# A helical minibinder on the acidic face of parvalbumin

The binder covers a patch of parvalbumin where a helix and its neighboring loops present a cluster of carboxylates beside a small nonpolar surface. Binding is judged by a model's assessment of the interface, so every structure and outcome here is computed rather than measured.

Target sequence: MVMARSELMLTMAFAGVLTDADIAAALDASKDAGTFDHKKFFKSCGLHGKSADDIKKAFAIIDQDKSGFIEEDELKLFLQNFKSGARVLNDAETKAFLGAGDTDGDGKIGADEFVVLVKAT

Starting binder sequence: SILIIQIKLKILRIIVAKEVLARVKRELKNPKLSKKERRKLKARIKRVKARIKRRIAMLKELIYAYNNQ

The target's acidic cluster comprises Asp65, Glu71, Glu72, Asp73 and Glu74, with Leu77 to one side and the loop from Asp104 to Lys108 to the other. The 69-residue binder meets it with two helices. The first lays Leu12, Arg13, Val16, Ala17 and Val20 along the target helix from Glu72 to Leu77, and pairs Arg23 with Glu72. The second presents Lys40, Arg44, Arg47, Arg51 and Arg55 to the carboxylates and the loop backbone.

## 1. R44M/R51K

This pair of replacements in the second helix is predicted to be tolerated, scoring about level with the starting design. Binder Arg44 forms a salt bridge with target Glu72 and rests against Gly107, whereas the neutral methionine only grazes Glu72. At binder position 51, lysine keeps the salt bridges to target Glu71 and Asp73 and exchanges the one to Asp65 for one to Glu74.

The retained charge at position 51, and the second partner that Glu72 has in binder Arg23, may cushion the changes. Neither replacement is carried forward.

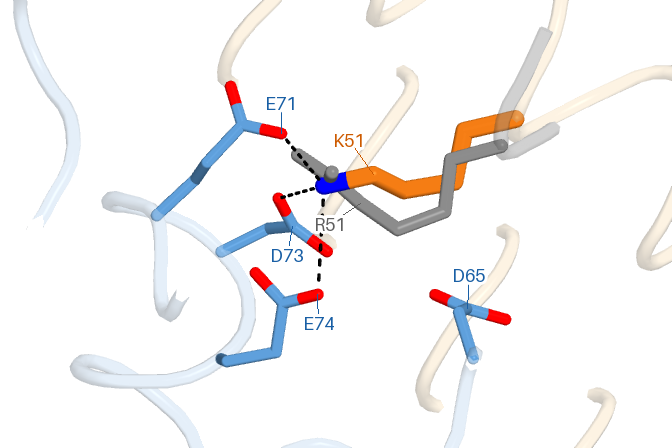
R51K beside target Asp65, Glu71, Asp73 and Glu74, with the old side chain in gray, the new one in orange and target residues in blue. Only one of the repeated predictions is pictured each time, with dashes for its possible hydrogen bonds; the text counts only contacts that most of the models share.

## 2. V20T/R44M

Predicted affinity is far lower with these two replacements. Binder Val20, in the first helix, normally sits against target Glu72, Asp73 and Lys76. Threonine has nearly the same shape but puts a hydroxyl in place of a methyl group, while Met44 again removes a charge facing Glu72.

The variant cannot be placed reliably on the target, so its contacts are unknown. Since R44M is tolerated in variant 1, suspicion falls on Thr20 or on disturbing two neighbors of Glu72 at once.

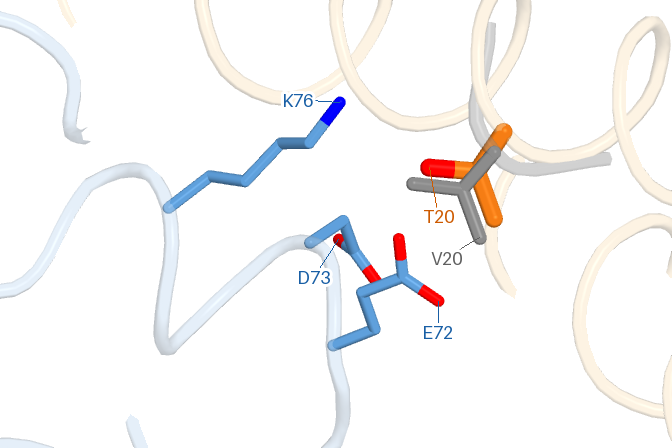
V20T with target Glu72, Asp73 and Lys76.

## 3. V20Y

Tyrosine at binder position 20 is predicted to diminish binding. The ring still lies against target Glu72 and Asp73 but gives up valine's contact with Lys76. The effects reach the second helix, where Arg44 loses both target Glu72 and Gly107, and Arg51 loses its salt bridge to target Asp65. A plausible reading is that the long aromatic side chain crowds the region where both helices approach the target.

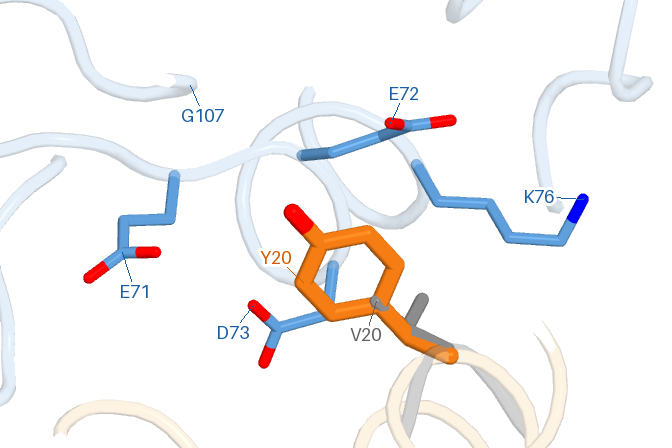
V20Y among target Glu71, Glu72, Asp73, Lys76 and Gly107.

## 4. R51P/R54M

This variant is computed to be highly unfavorable. In the starting design, binder Arg51 bridges target Asp65, Glu71 and Asp73, while Arg54 lies at the edge of contact with Asp65. Both charges disappear, and proline, which lacks a backbone amide hydrogen, probably distorts the second helix as well. No dependable bound arrangement emerges, and the cost of lost charge cannot be separated from that of a disturbed helix.

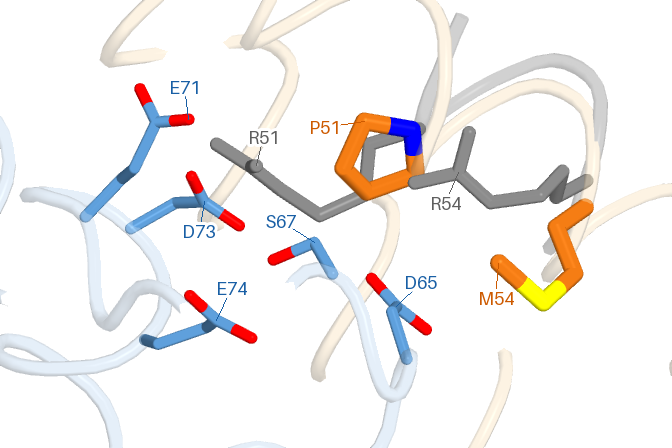
R51P/R54M laid onto the earlier design's pose, near target Asp65, Ser67, Glu71, Asp73 and Glu74.

## 5. V20Y/R44T

Together these replacements are predicted to be severely damaging. Binder Tyr20 again contacts target Glu72 and Asp73 without Lys76, and the short Thr44 merely brushes Glu71 where arginine pairs with Glu72. Binder Arg51 gains a salt bridge to target Glu74, but Ala17 leaves target Asp73, Lys40 loses its hydrogen bond to target Asp104, and Arg47 sits less closely on target Glu71.

The drop exceeds that of V20Y alone, suggesting that threonine at position 44 adds a cost of its own in this setting.

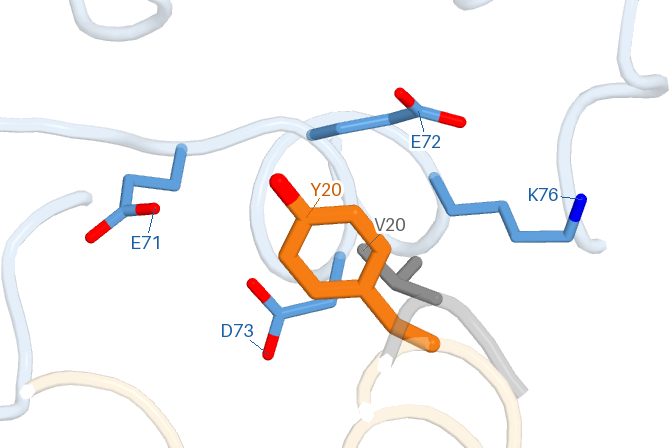
V20Y with target Glu71, Glu72, Asp73 and Lys76.

## 6. K40N/R47N

The double asparagine variant is far inferior by the score. At binder position 40, the hydrogen bond to the target backbone shifts from Asp104 to Gly105, and Asn40 also touches Asp106. Much more changes at position 47. Arginine there pairs with target Glu71, hydrogen bonds to the Asp106 backbone and lies along Lys108, whereas asparagine hardly reaches Glu71 or Lys108. The contacts point to position 47 as the larger loss, though this variant does not isolate it.

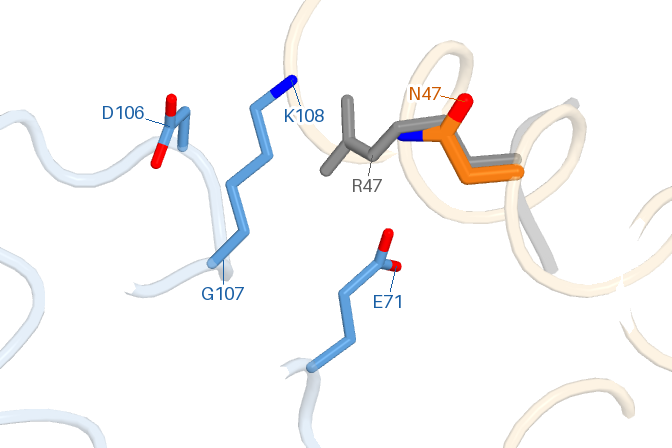
R47N facing target Glu71, Asp106, Gly107 and Lys108.

## 7. I5H

Histidine near the binder's amino terminus leaves predicted affinity essentially unchanged. Binder Ile5 only skims target Ser84, while His5 hydrogen bonds to it and contacts target Ser6. A hydrogen bond at the rim competes with water, which may be why it brings no net gain. The starting design remains the best design so far.

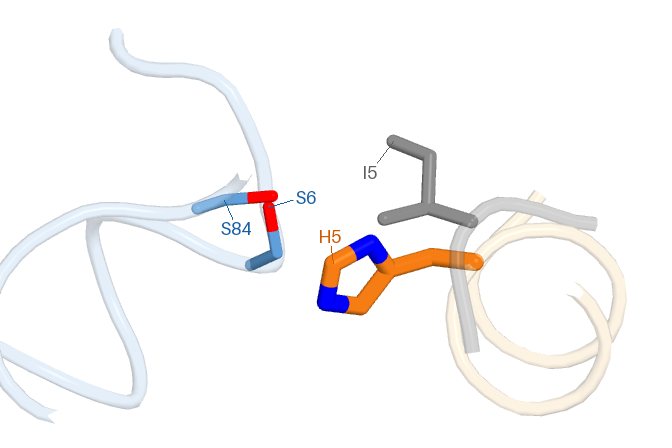
I5H next to target Ser6 and Ser84.

## 8. K40T/R51N

These replacements are predicted to diminish binding sharply. They remove the binder lysine that reaches the backbone of target Asp104 and the arginine that engages Asp65, Glu71 and Asp73. The resulting complex is too uncertain for new contacts to be read. With no proline involved this time, the likely explanation is the loss of reach and positive charge opposite an acidic surface, although the share of each position is unknown.

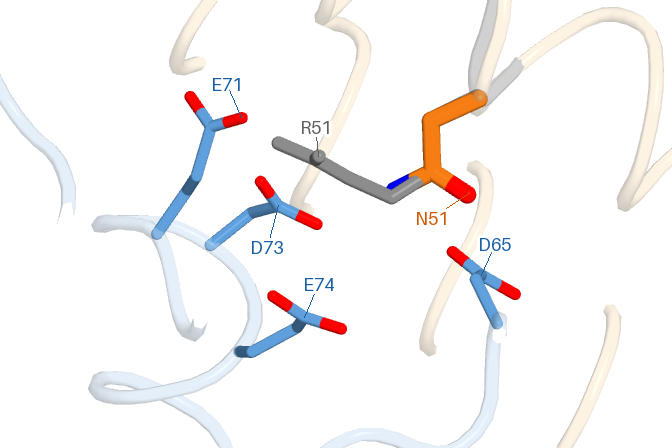
R51N laid onto the earlier design's pose, with target Asp65, Glu71, Asp73 and Glu74.

## 9. L9Q/V48I

This pair, one replacement in each helix, is predicted to be advantageous. Binder Leu9 makes glancing contact with target Gln80, Ser84 and Gly85, and Gln9 with Gln80 alone. Binder Val48 just reaches target Glu71, while Ile48 has no persistent target contact, and Arg51 loses its salt bridge to target Asp65.

The contacts do not explain the gain. Glutamine may suit a polar rim, or isoleucine may improve the binder's own packing. Both are carried forward in the new best design so far.

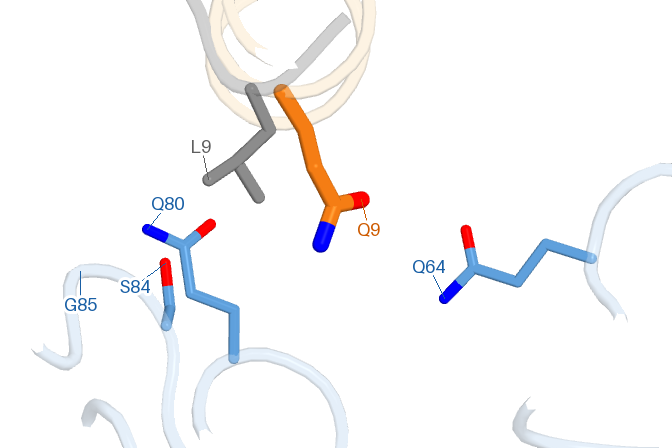
L9Q near target Gln64, Gln80, Ser84 and Gly85.

## 10. Q9I/K40R

Against the new best design so far, this variant has lower predicted affinity. Binder Ile9 loses glutamine's light touch on target Gln80. Arg40 hydrogen bonds to the target backbone at both Asp104 and Gly105, where lysine reaches only Asp104, and binder Arg13 settles against target Gln64.

These added contacts give no account of the decline. Position 9 may prefer a polar residue, or one better suited to a helix than isoleucine, but Arg40 could also be responsible.

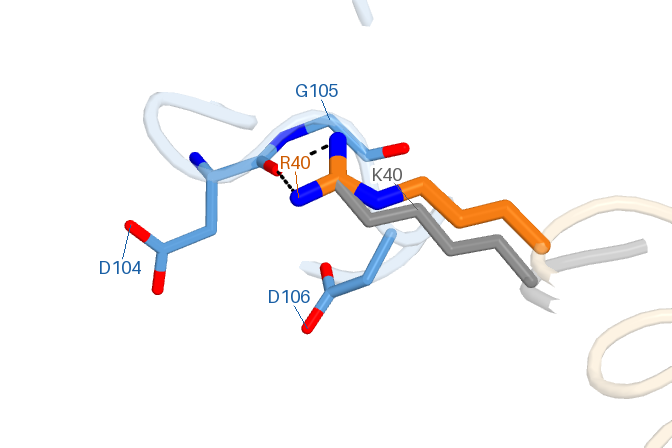
K40R beside target Asp104, Gly105 and Asp106.

## 11. R55Y

Tyrosine at position 55 in the second helix is predicted to boost binding. Binder Arg55 forms salt bridges with target Asp65, Asp73 and Glu74, yet Tyr55 only skirts Gln64, Asp65 and Glu74. Nearby, binder Arg51 moves against Glu74, and Arg13 lies against Gln64 while switching its hydrogen bond from that residue to target Asn81. Binder Lys40 loses its bond to target Asp104.

Arg55 may be partly redundant with Arg51, and removing it could ease repulsion between arginines a helical turn apart. R55Y joins L9Q/V48I in the best design so far.

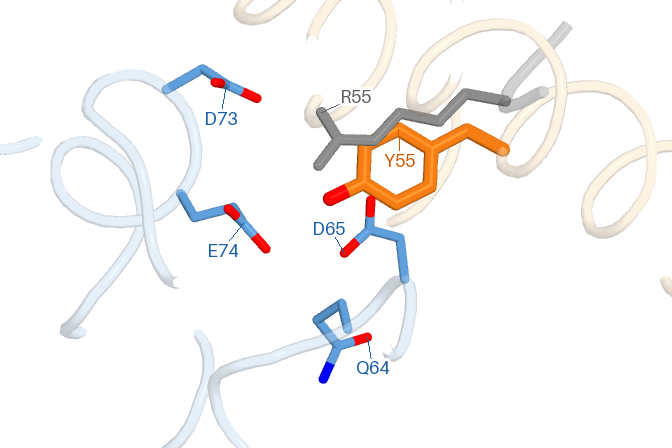
R55Y with target Gln64, Asp65, Asp73 and Glu74.

## 12. L12E

Glutamate at binder position 12 is predicted to be tolerated, with no clear change in either direction. Like leucine, it rests on target Leu77, presumably through its methylene groups, and it adds a hydrogen bond to Gln80. That bond may offset the cost of bringing a negative charge toward an acidic target. Leu12 is retained.

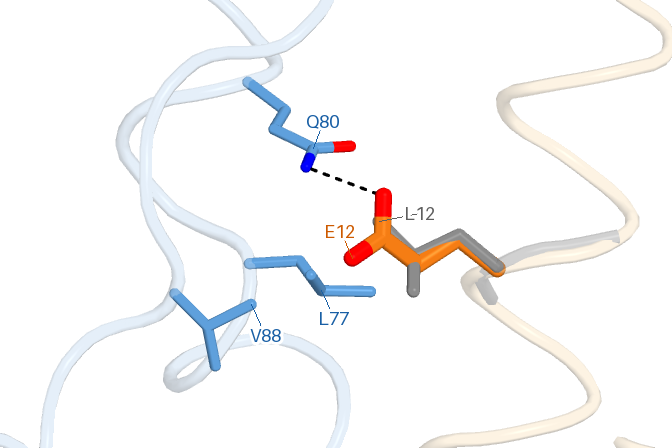
L12E near target Leu77, Gln80 and Val88.

## 13. R47N

On its own, R47N is computed to be unfavorable. The binder loses the salt bridge to target Glu71 and the hydrogen bond to the Asp106 backbone, leaving only faint contact with Glu71 and Lys108. Arginine's ability to span the target helix and loop apparently outweighs its proximity to the positive Lys108. This supports a role for position 47 in the decline of variant 6.

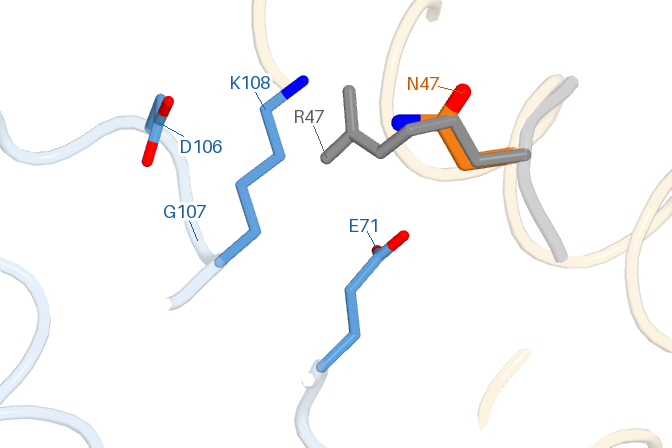
R47N with target Glu71, Asp106, Gly107 and Lys108.

## 14. L12I/Y55M

By the score, this variant is inferior to the best design so far. Binder Ile12 keeps the contact with target Leu77, while Met55 loses tyrosine's light contacts with Gln64, Asp65 and Glu74. Binder Arg13 and Lys40 regain their hydrogen bonds to target Gln64 and Asp104. However, Arg13 no longer lies against Gln64, Arg51 loses its salt bridge to Glu74, and Arg54 draws away from Asp65.

The tyrosine ring may help organize its neighbors, though a beta-branched residue at position 12 could contribute to the loss too.

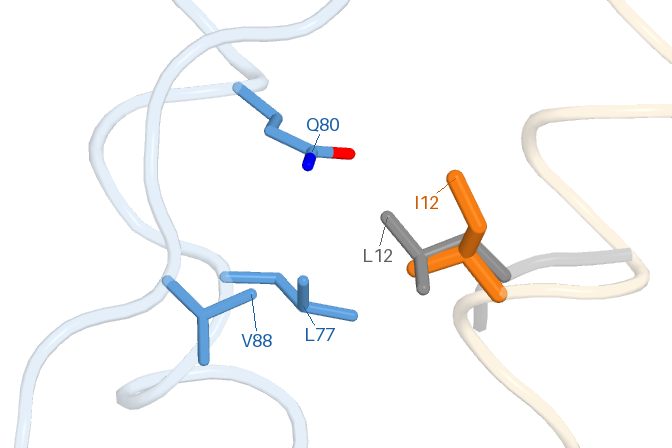
L12I near target Leu77, Gln80 and Val88.

## 15. V20H/V24Y

Predicted affinity is higher with these two replacements in the first helix. Binder His20 contacts target Glu72 and Asp73 but not Lys76, and Tyr24 just reaches Glu72, whereas Val24 has no lasting target contact. Binder Ile2 now meets target Met9, and Ile48 comes against Asp73 as Ala17 leaves it.

Histidine is smaller than tyrosine and may fit where Tyr20 appears to crowd. Both lose Lys76, so that contact alone is unlikely to decide the outcome. The gain cannot be assigned to either replacement, and both are carried forward.

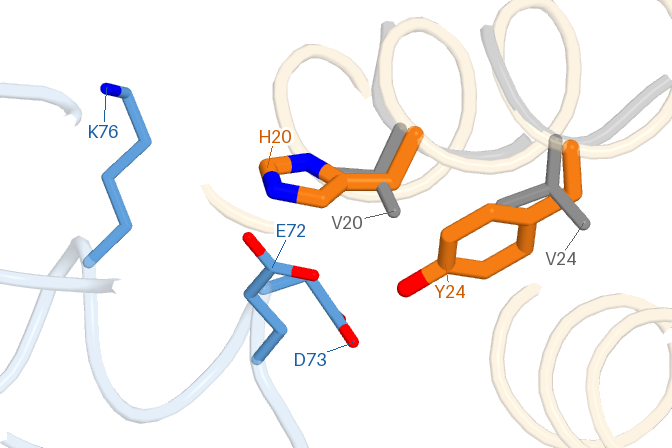
V20H/V24Y beside target Glu72, Asp73 and Lys76.

## 16. R51K

Lysine at binder position 51 is computed to be neutral. Arginine here forms salt bridges with target Asp65, Glu71, Asp73 and Glu74, and lysine keeps all but the one to Asp65, which it still touches. As in variant 1, a long cationic side chain seems to matter more than the guanidinium group itself. Arg51 stays.

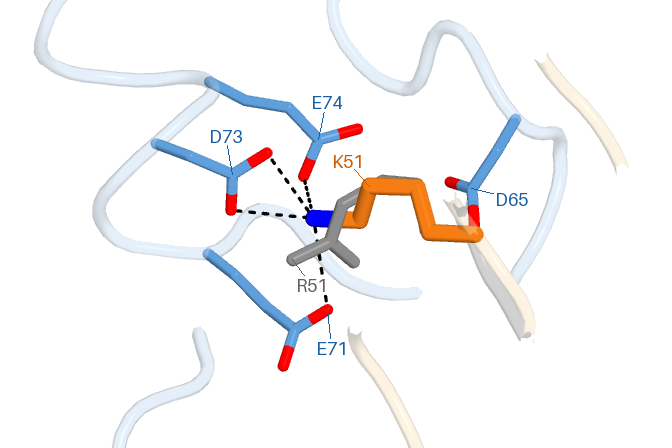
R51K among target Asp65, Glu71, Asp73 and Glu74.

## The best design and what the target favors

Variant 15, carrying L9Q/V20H/V24Y/V48I/R55Y, is the best overall. It is far superior to the starting design by the score, and its interface is predicted with confidence.

Final binder sequence: SILIIQIKQKILRIIVAKEHLARYKRELKNPKLSKKERRKLKARIKRIKARIKRYIAMLKELIYAYNNQ

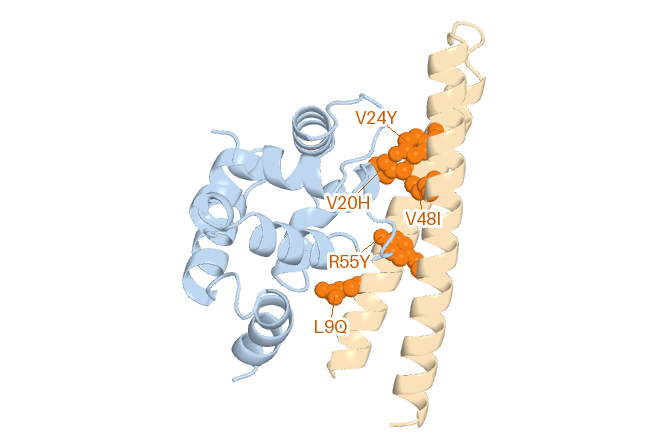
The whole final complex, with the target in pale blue, the binder in pale orange and side chains that differ from the start as orange spheres.

The predictions favor long, positive side chains facing the acidic cluster. Binder Arg47 links target Glu71 to the Asp106 backbone, arginine or lysine at position 51 sits among the carboxylates, and Arg23, Arg44 and Arg54 pair with target Glu72 or Asp65. More salt bridges are not always preferred, since tyrosine outscores arginine at position 55.

On the first helix, binder Leu12, Arg13 and Val16 cover target Leu77, with position 12 also accepting glutamate. His20 is favored together with Tyr24, and Gln9 together with Ile48.

The predictions argue against tyrosine at position 20 and asparagine at position 47. On the less direct evidence of paired replacements, they also disfavor proline or a short neutral residue at position 51, and changing position 20 while removing the charge at position 44.